# Editing a nanobody against a SUEL-type lectin domain

The target was a SUEL-type lectin domain-containing protein from Chelatococcus: MRSIRSTAAIAVAAAAGLLGPAAPVDAASCEASQPCIVVRQAQYGLPGGGGKTCSAYSSVSNLCLGRSSCEIKVNNELCGDPAPGSRKTLFVSWQCDPDNREYFDSVQEYATMTIACEAPR

The starting binder was a nanobody: QVQLQESGGGLVQAGGSLRLSCAASGYTFSTYPNGWYRQAPGKEREFVAAISNLGWTIYADSVKGRFTISRDNAKNTVYLQMNSLKPEDTAVYYCAAYGRRPFSAHYWGQGTQVTVSS

Backbone model:
């Protein structure tokens, strides 16, 4: 069984017995009937802007890990502010494992990008 | 019904250049991304380049620095400028339109042959 783990904030509940931290549920399972997002690139900033970008790869990959759909709020929390005073955009490219087709989208700052993989018909 | 018509392919010597064009119709061109794929004999179709509706570009590693994708919303046309061509670039090149969200290449042109001789 293949599993991907993440560390999550753990809420400790007091009860008749002490509950330890719950292990994160592994969310990654990628098959043709349930495709999962695999982020390929994520750049935030100004398109073609000569160093006015930063990589959002880690932020976006973590948000979408093991999912067939995820929402990404486009703002400076992704990787900081690479172009102060300019309205920035997020660009993401992804594949839908196990399918190797390339998907991509771009969305302006202050909007939400939804990326997804759909099951085959 | 989405229609994509490629042009600009041909035979070129290694080190040369070609510019491919793809005229698009049947959808709102300015709101969707477009791309180029290629298929060499005996190989799977592979990604070459794409351009988002907001101007972001992405390239396969094998063509980065040599190929440039661009779009002209007034002409509903996407272009692929191919410089420093190599024999390995020989393939049928397909224009792709990315349909509804989530965007994937859903629509294909008929393809245009590019042959790079040594």

The site comprised a strand surface including target Q41, Q43, T89, F91 and Y103 to S106, bordered by the target's G45 to G48 loop and its R101 and E102. Numbering runs sequentially along each chain, without an antibody scheme. Every structure and outcome here was computed, and none was measured. Edits always name binder residues, and each candidate was built on and compared with the baseline, the best design up to that point.

## L54->R/G55->E

L54->R/G55->E yielded a binder predicted to grip the target less firmly than the baseline. In CDR2, L54 had rested against target T89, S106 and V107, whereas arginine only grazed target P47 and Q108. Glutamate at 55 merely brushed target G48, so the pair added charge without finding partners for it.

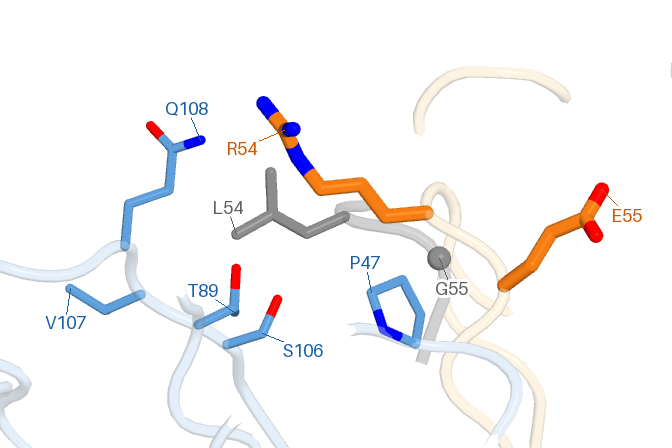
L54->R/G55->E near target P47, T89 and S106, with old side chains gray, new ones orange and target residues blue. Each close-up shows one of several predicted models, with close polar atoms joined by dashes; the discussion ignores those that don't recur across predictions.

## P33->W/W56->Q/I58->L

The predicted effect of P33->W/W56->Q/I58->L on binding was strongly unfavorable, and no reliable pose emerged. Binder P33, in CDR1, had met target F104, and binder I58 had met target F91. Binder W56 had lain between target F91 and the loop around P47, hydrogen bonding to target T89. Polar glutamine may have suited that spot poorly, though the edits could not be separated.

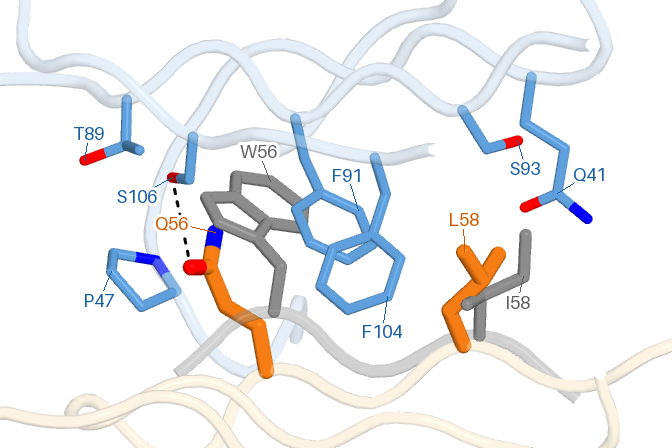
W56->Q/I58->L with target P47, T89, F91 and F104.

## W56->N/S104->W

Relative to the baseline, W56->N/S104->W was predicted to bind far worse. The binder could not be placed with confidence. Asparagine offered little of W56's nonpolar surface, while tryptophan added bulk in CDR3 where serine had touched target Y103. Either could have been responsible.

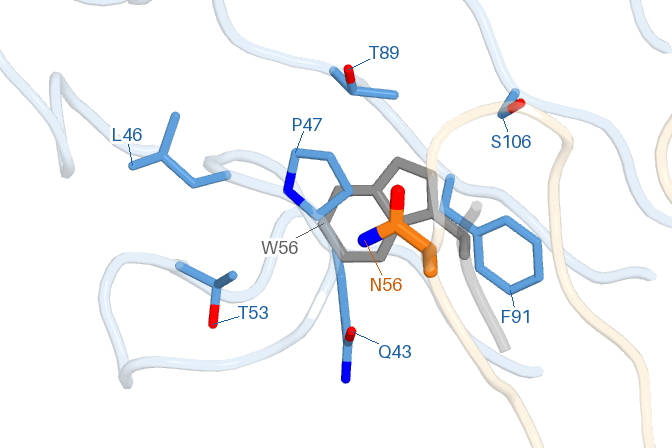
W56->N with target Q43, P47, T89 and F91.

## W56->M/Y98->H/P102->G

The W56->M/Y98->H/P102->G variant was predicted to bind better and became the baseline. Methionine gave up the hydrogen bond to target T89 but kept most of tryptophan's neighbors and added target Y44, suggesting that a flexible nonpolar chain sufficed. Binder H98 still met target F104. Binder G102 traded proline's contact with target W94 for a hydrogen bond between its backbone and that of target F104. Binder F47 also gained contact with that phenylalanine. No single edit could be credited.

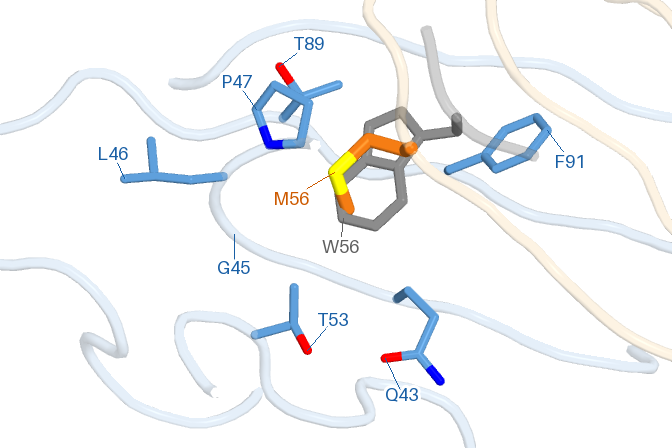
W56->M with target Q43, L46, P47, T89 and F91.

## R101->G/F103->L

When evaluated, R101->G/F103->L was predicted to bind more strongly than the baseline, and was carried forward. Binder 101 lost its salt bridge to target D105, but as glycine it bonded backbone to backbone with target F104. Glycine's flexibility may have let CDR3 settle against that strand. Binder L103 leaned on target E118, and binder H106 gained contacts with target E102 and Y103.

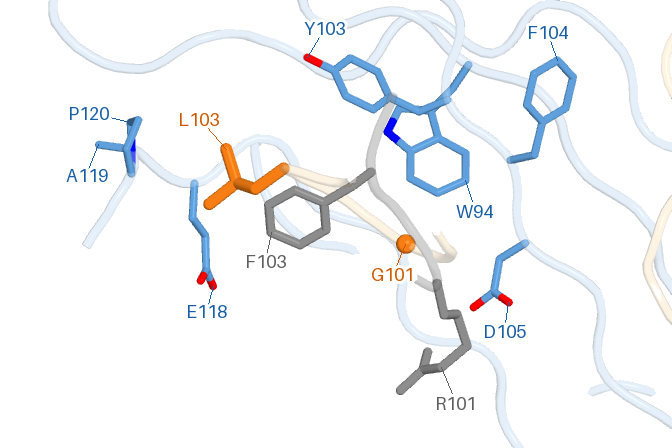
R101->G/F103->L with target Y103, F104, D105 and E118.

## G55->K/G101->L/H106->Y

G55->K/G101->L/H106->Y gave a binder with a weaker predicted grip. Leucine at binder 101 lost the backbone bond to target F104. Binder H106 had engaged target R101, E102 and Y103, but tyrosine made no consistent contact. Binder K55 stayed peripheral, so the CDR3 losses seemed the likelier cause.

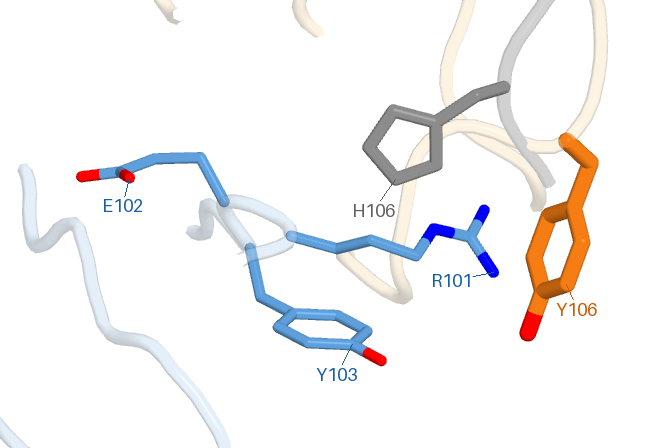
H106->Y with target R101, E102 and Y103.

## I51->Y/L54->D/H106->Y

For I51->Y/L54->D/H106->Y, the computed effect on binding was markedly unfavorable. Binder 51 still only skimmed target F91, and binder D54 hydrogen bonded to target T89 but left target S106. Binder Y106 kept contact with target E102 and Y103 while losing target R101, and binder G101's backbone bond vanished. New hydrogen bonds elsewhere apparently did not compensate.

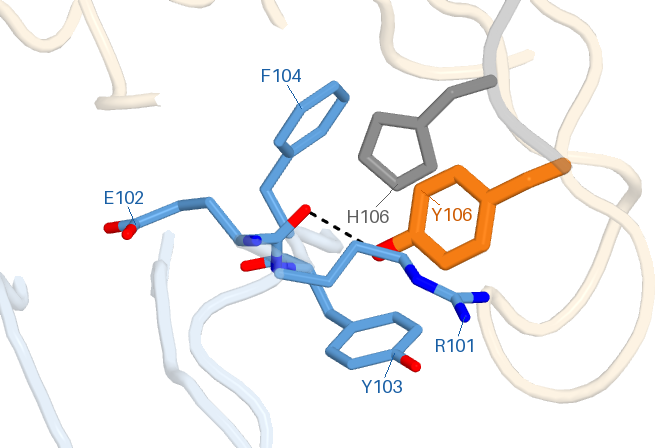
H106->Y with target R101, E102, Y103 and F104.

## A50->H/L54->A

Against the baseline, A50->H/L54->A was expected to bind much worse, and its pose was uncertain. Binder A50 had fitted against target F91 and F104, where histidine may have lacked room. Shortening binder L54 also removed the side chain that had reached target T89 and S106.

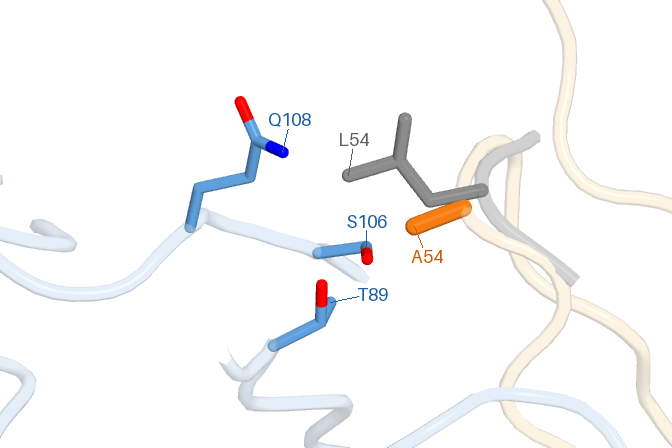
L54->A laid onto the earlier design's pose, with target T89, S106 and Q108.

## Y59->D/G101->S

The Y59->D/G101->S variant bound worse in the prediction. Binder 59 kept its hydrogen bond to target Q41, which used the binder's backbone. Serine at binder 101, like leucine, lost the bond to target F104, hinting that even a small side chain disturbed this loop. Binder S52 and L54 also lost contacts.

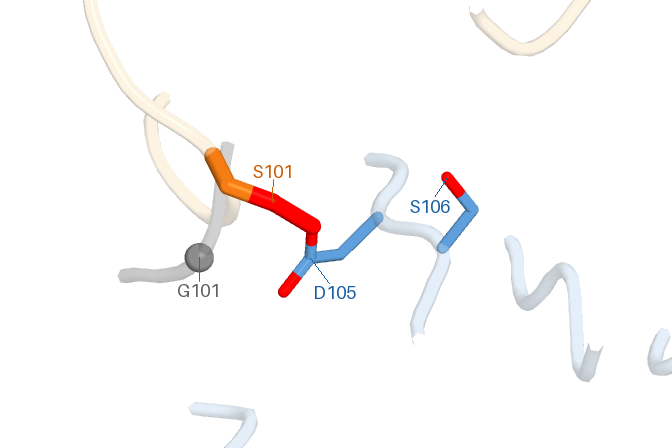
G101->S with target D105 and S106, the old binder laid onto the new pose.

## I58->L/H106->D

On evaluation, I58->L/H106->D showed stronger predicted binding and became the baseline. Leucine kept isoleucine's contacts with target Q41, Q43 and F91 and extended to target S93 and F104, perhaps because it branches farther from the backbone. Aspartate replaced histidine's several contacts with a salt bridge to target R101. Either edit may have helped, although binder L103 no longer met target E118.

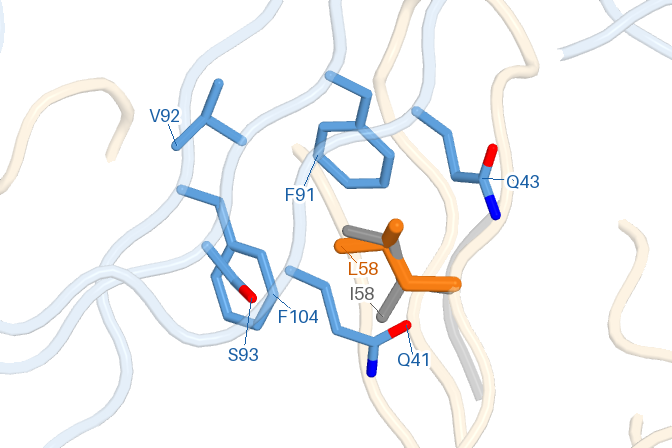
I58->L with target Q41, Q43, F91, S93 and F104.

## S52->G/R100->H

S52->G/R100->H produced a binder predicted to hold about as firmly as the baseline, which was retained. Glycine loosened serine's contact with target F91. Histidine gave up arginine's salt bridge to target D105 and its bond to the backbone of target S106. The contacts did not explain why these losses cost so little.

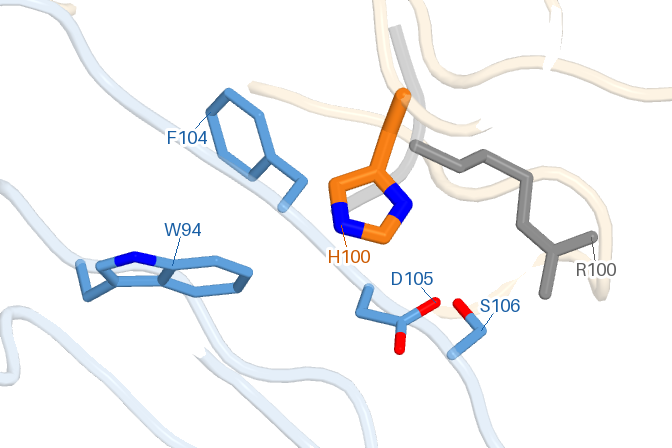
R100->H with target F104, D105 and S106.

## M56->Y/G102->W

The modelled effect of M56->Y/G102->W on binding was heavily unfavorable, leaving no trustworthy pose. Tyrosine replaced methionine between target P47 and F91, although that site had earlier housed tryptophan. Binder G102 had by now only grazed target Y103, but a large ring there may have distorted CDR3.

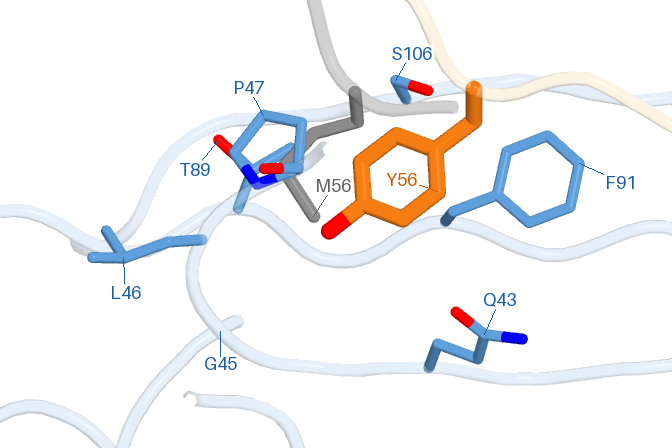
M56->Y with target Q43, P47, T89 and F91.

## P33->I/M56->I

Compared with the baseline, P33->I/M56->I was predicted to bind about the same and was not kept. Binder I33 added target F91 to proline's contact with target F104. Binder I56 lost target Q43 to G45 but kept L46, P47, T89 and F91. Both positions seemed to tolerate another nonpolar residue, though a gain could have masked a loss.

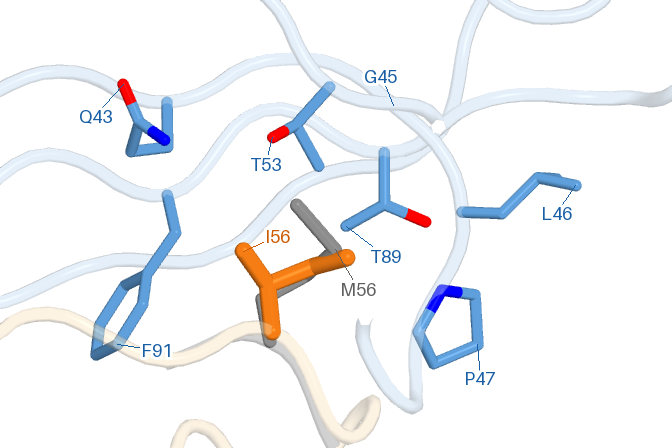
M56->I with target L46, P47, T89 and F91.

## I51->T/L54->A

The I51->T/L54->A variant was expected to bind about equally well, so the baseline stood. Binder 51 remained at the fringe of target F91, and alanine at 54 lost target T89 and S106. Leucine therefore looked dispensable, which pointed to A50->H as the likelier problem in A50->H/L54->A, although the baselines differed.

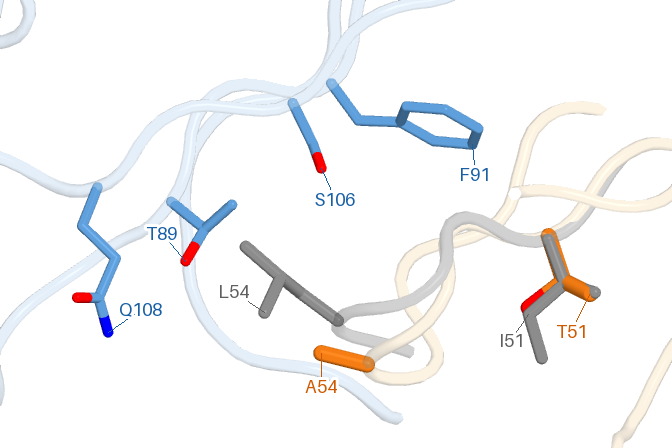
I51->T/L54->A with target T89, F91, S106 and Q108.

## S52->L/G102->L

Once evaluated, S52->L/G102->L was predicted to bind far more weakly, with no dependable placement. Leucine may have crowded target F91, which binder S52 had touched. Enlarging binder G102 had also now accompanied a large drop twice, though never as the sole edit.

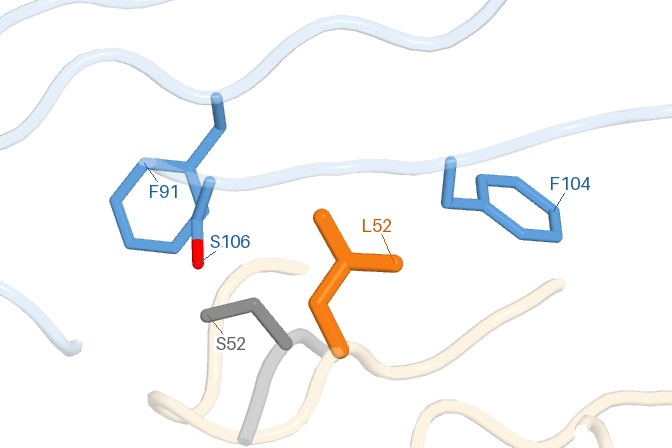
S52->L with target F91, F104 and S106.

## Y59->Q/G99->A/D106->Y

Y59->Q/G99->A/D106->Y yielded a much looser predicted grip than the baseline's. Binder 59 again kept its backbone bond to target Q41, while binder 99 lost its faint contact with target F104. Tyrosine at binder 106 reached target E102 and Y103 but gave up the salt bridge to target R101, and binder S104's backbone bond to that arginine disappeared too. Releasing the arginine plausibly contributed.

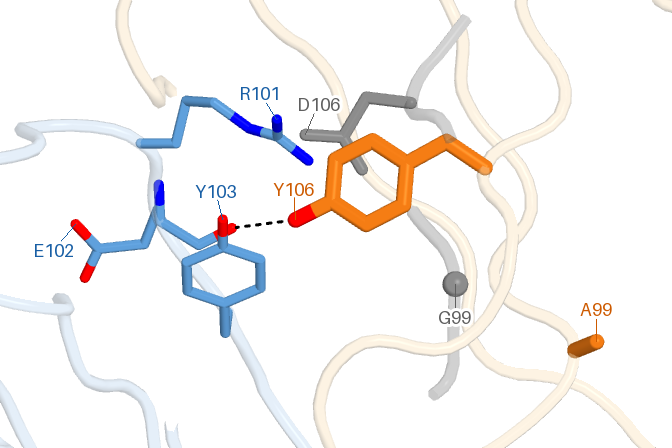
G99->A/D106->Y with target R101, E102 and Y103.

## L54->K/L58->K

The predicted effect of L54->K/L58->K on binding was sharply unfavorable, and no convincing complex formed. Binder L54 had met target T89 and S106, and binder L58 had covered target F91 and F104. Placing a charge against those rings was probably costly, although lysine at 54 may also have hurt.

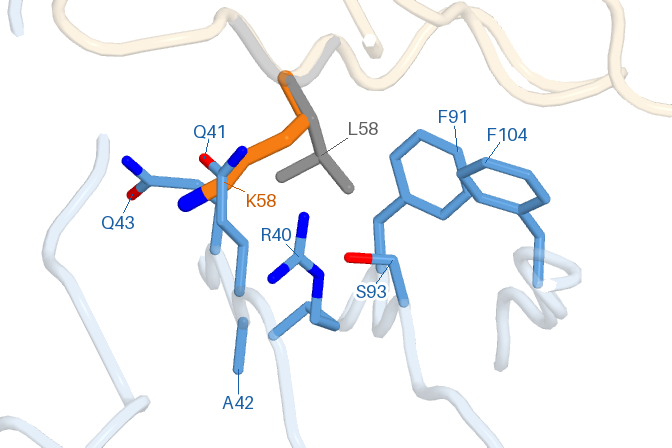
L58->K laid onto the earlier design's pose, with target Q41, Q43, F91 and F104.

## The final design

The best design overall carried W56->M/I58->L/Y98->H/R101->G/P102->G/F103->L/H106->D. It was predicted to bind far better than the start, with a confidently modelled interface.

Its sequence was: QVQLQESGGGLVQAGGSLRLSCAASGYTFSTYPNGWYRQAPGKEREFVAAISNLGMTLYADSVKGRFTISRDNAKNTVYLQMNSLKPEDTAVYYCAAHGRGGLSADYWGQGTQVTVSS

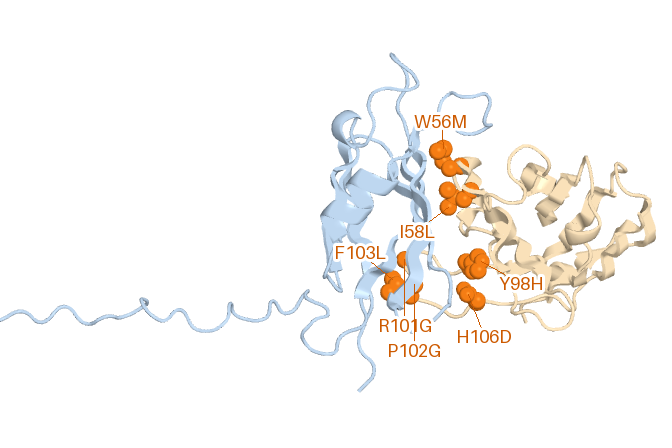
The final complex, with the target pale blue, the binder pale orange and side chains that differ from the start as orange spheres.

## What this target wants from a binder

The predictions favored nonpolar cover for target F91 and F104, which binder P33, F47, A50, S52, L58 and H98 surrounded. Leucine suited binder 58, and small residues suited 50 and 52. At binder 56, methionine or isoleucine fitted between target F91 and P47.

In CDR3, they favored glycine at binder 101, bonded to the backbone of target F104, glycine at 102, and aspartate at 106 opposite target R101. Binder R100's salt bridge to target D105 and the leucine at binder 54 appeared less essential.

They disfavored candidates with bulk at binder 50, 52 or 102, a charge at 54 or 58, glutamine, asparagine or tyrosine at 56, leucine or serine at 101, or tyrosine at 106. Because every candidate combined edits, these preferences remain inferences.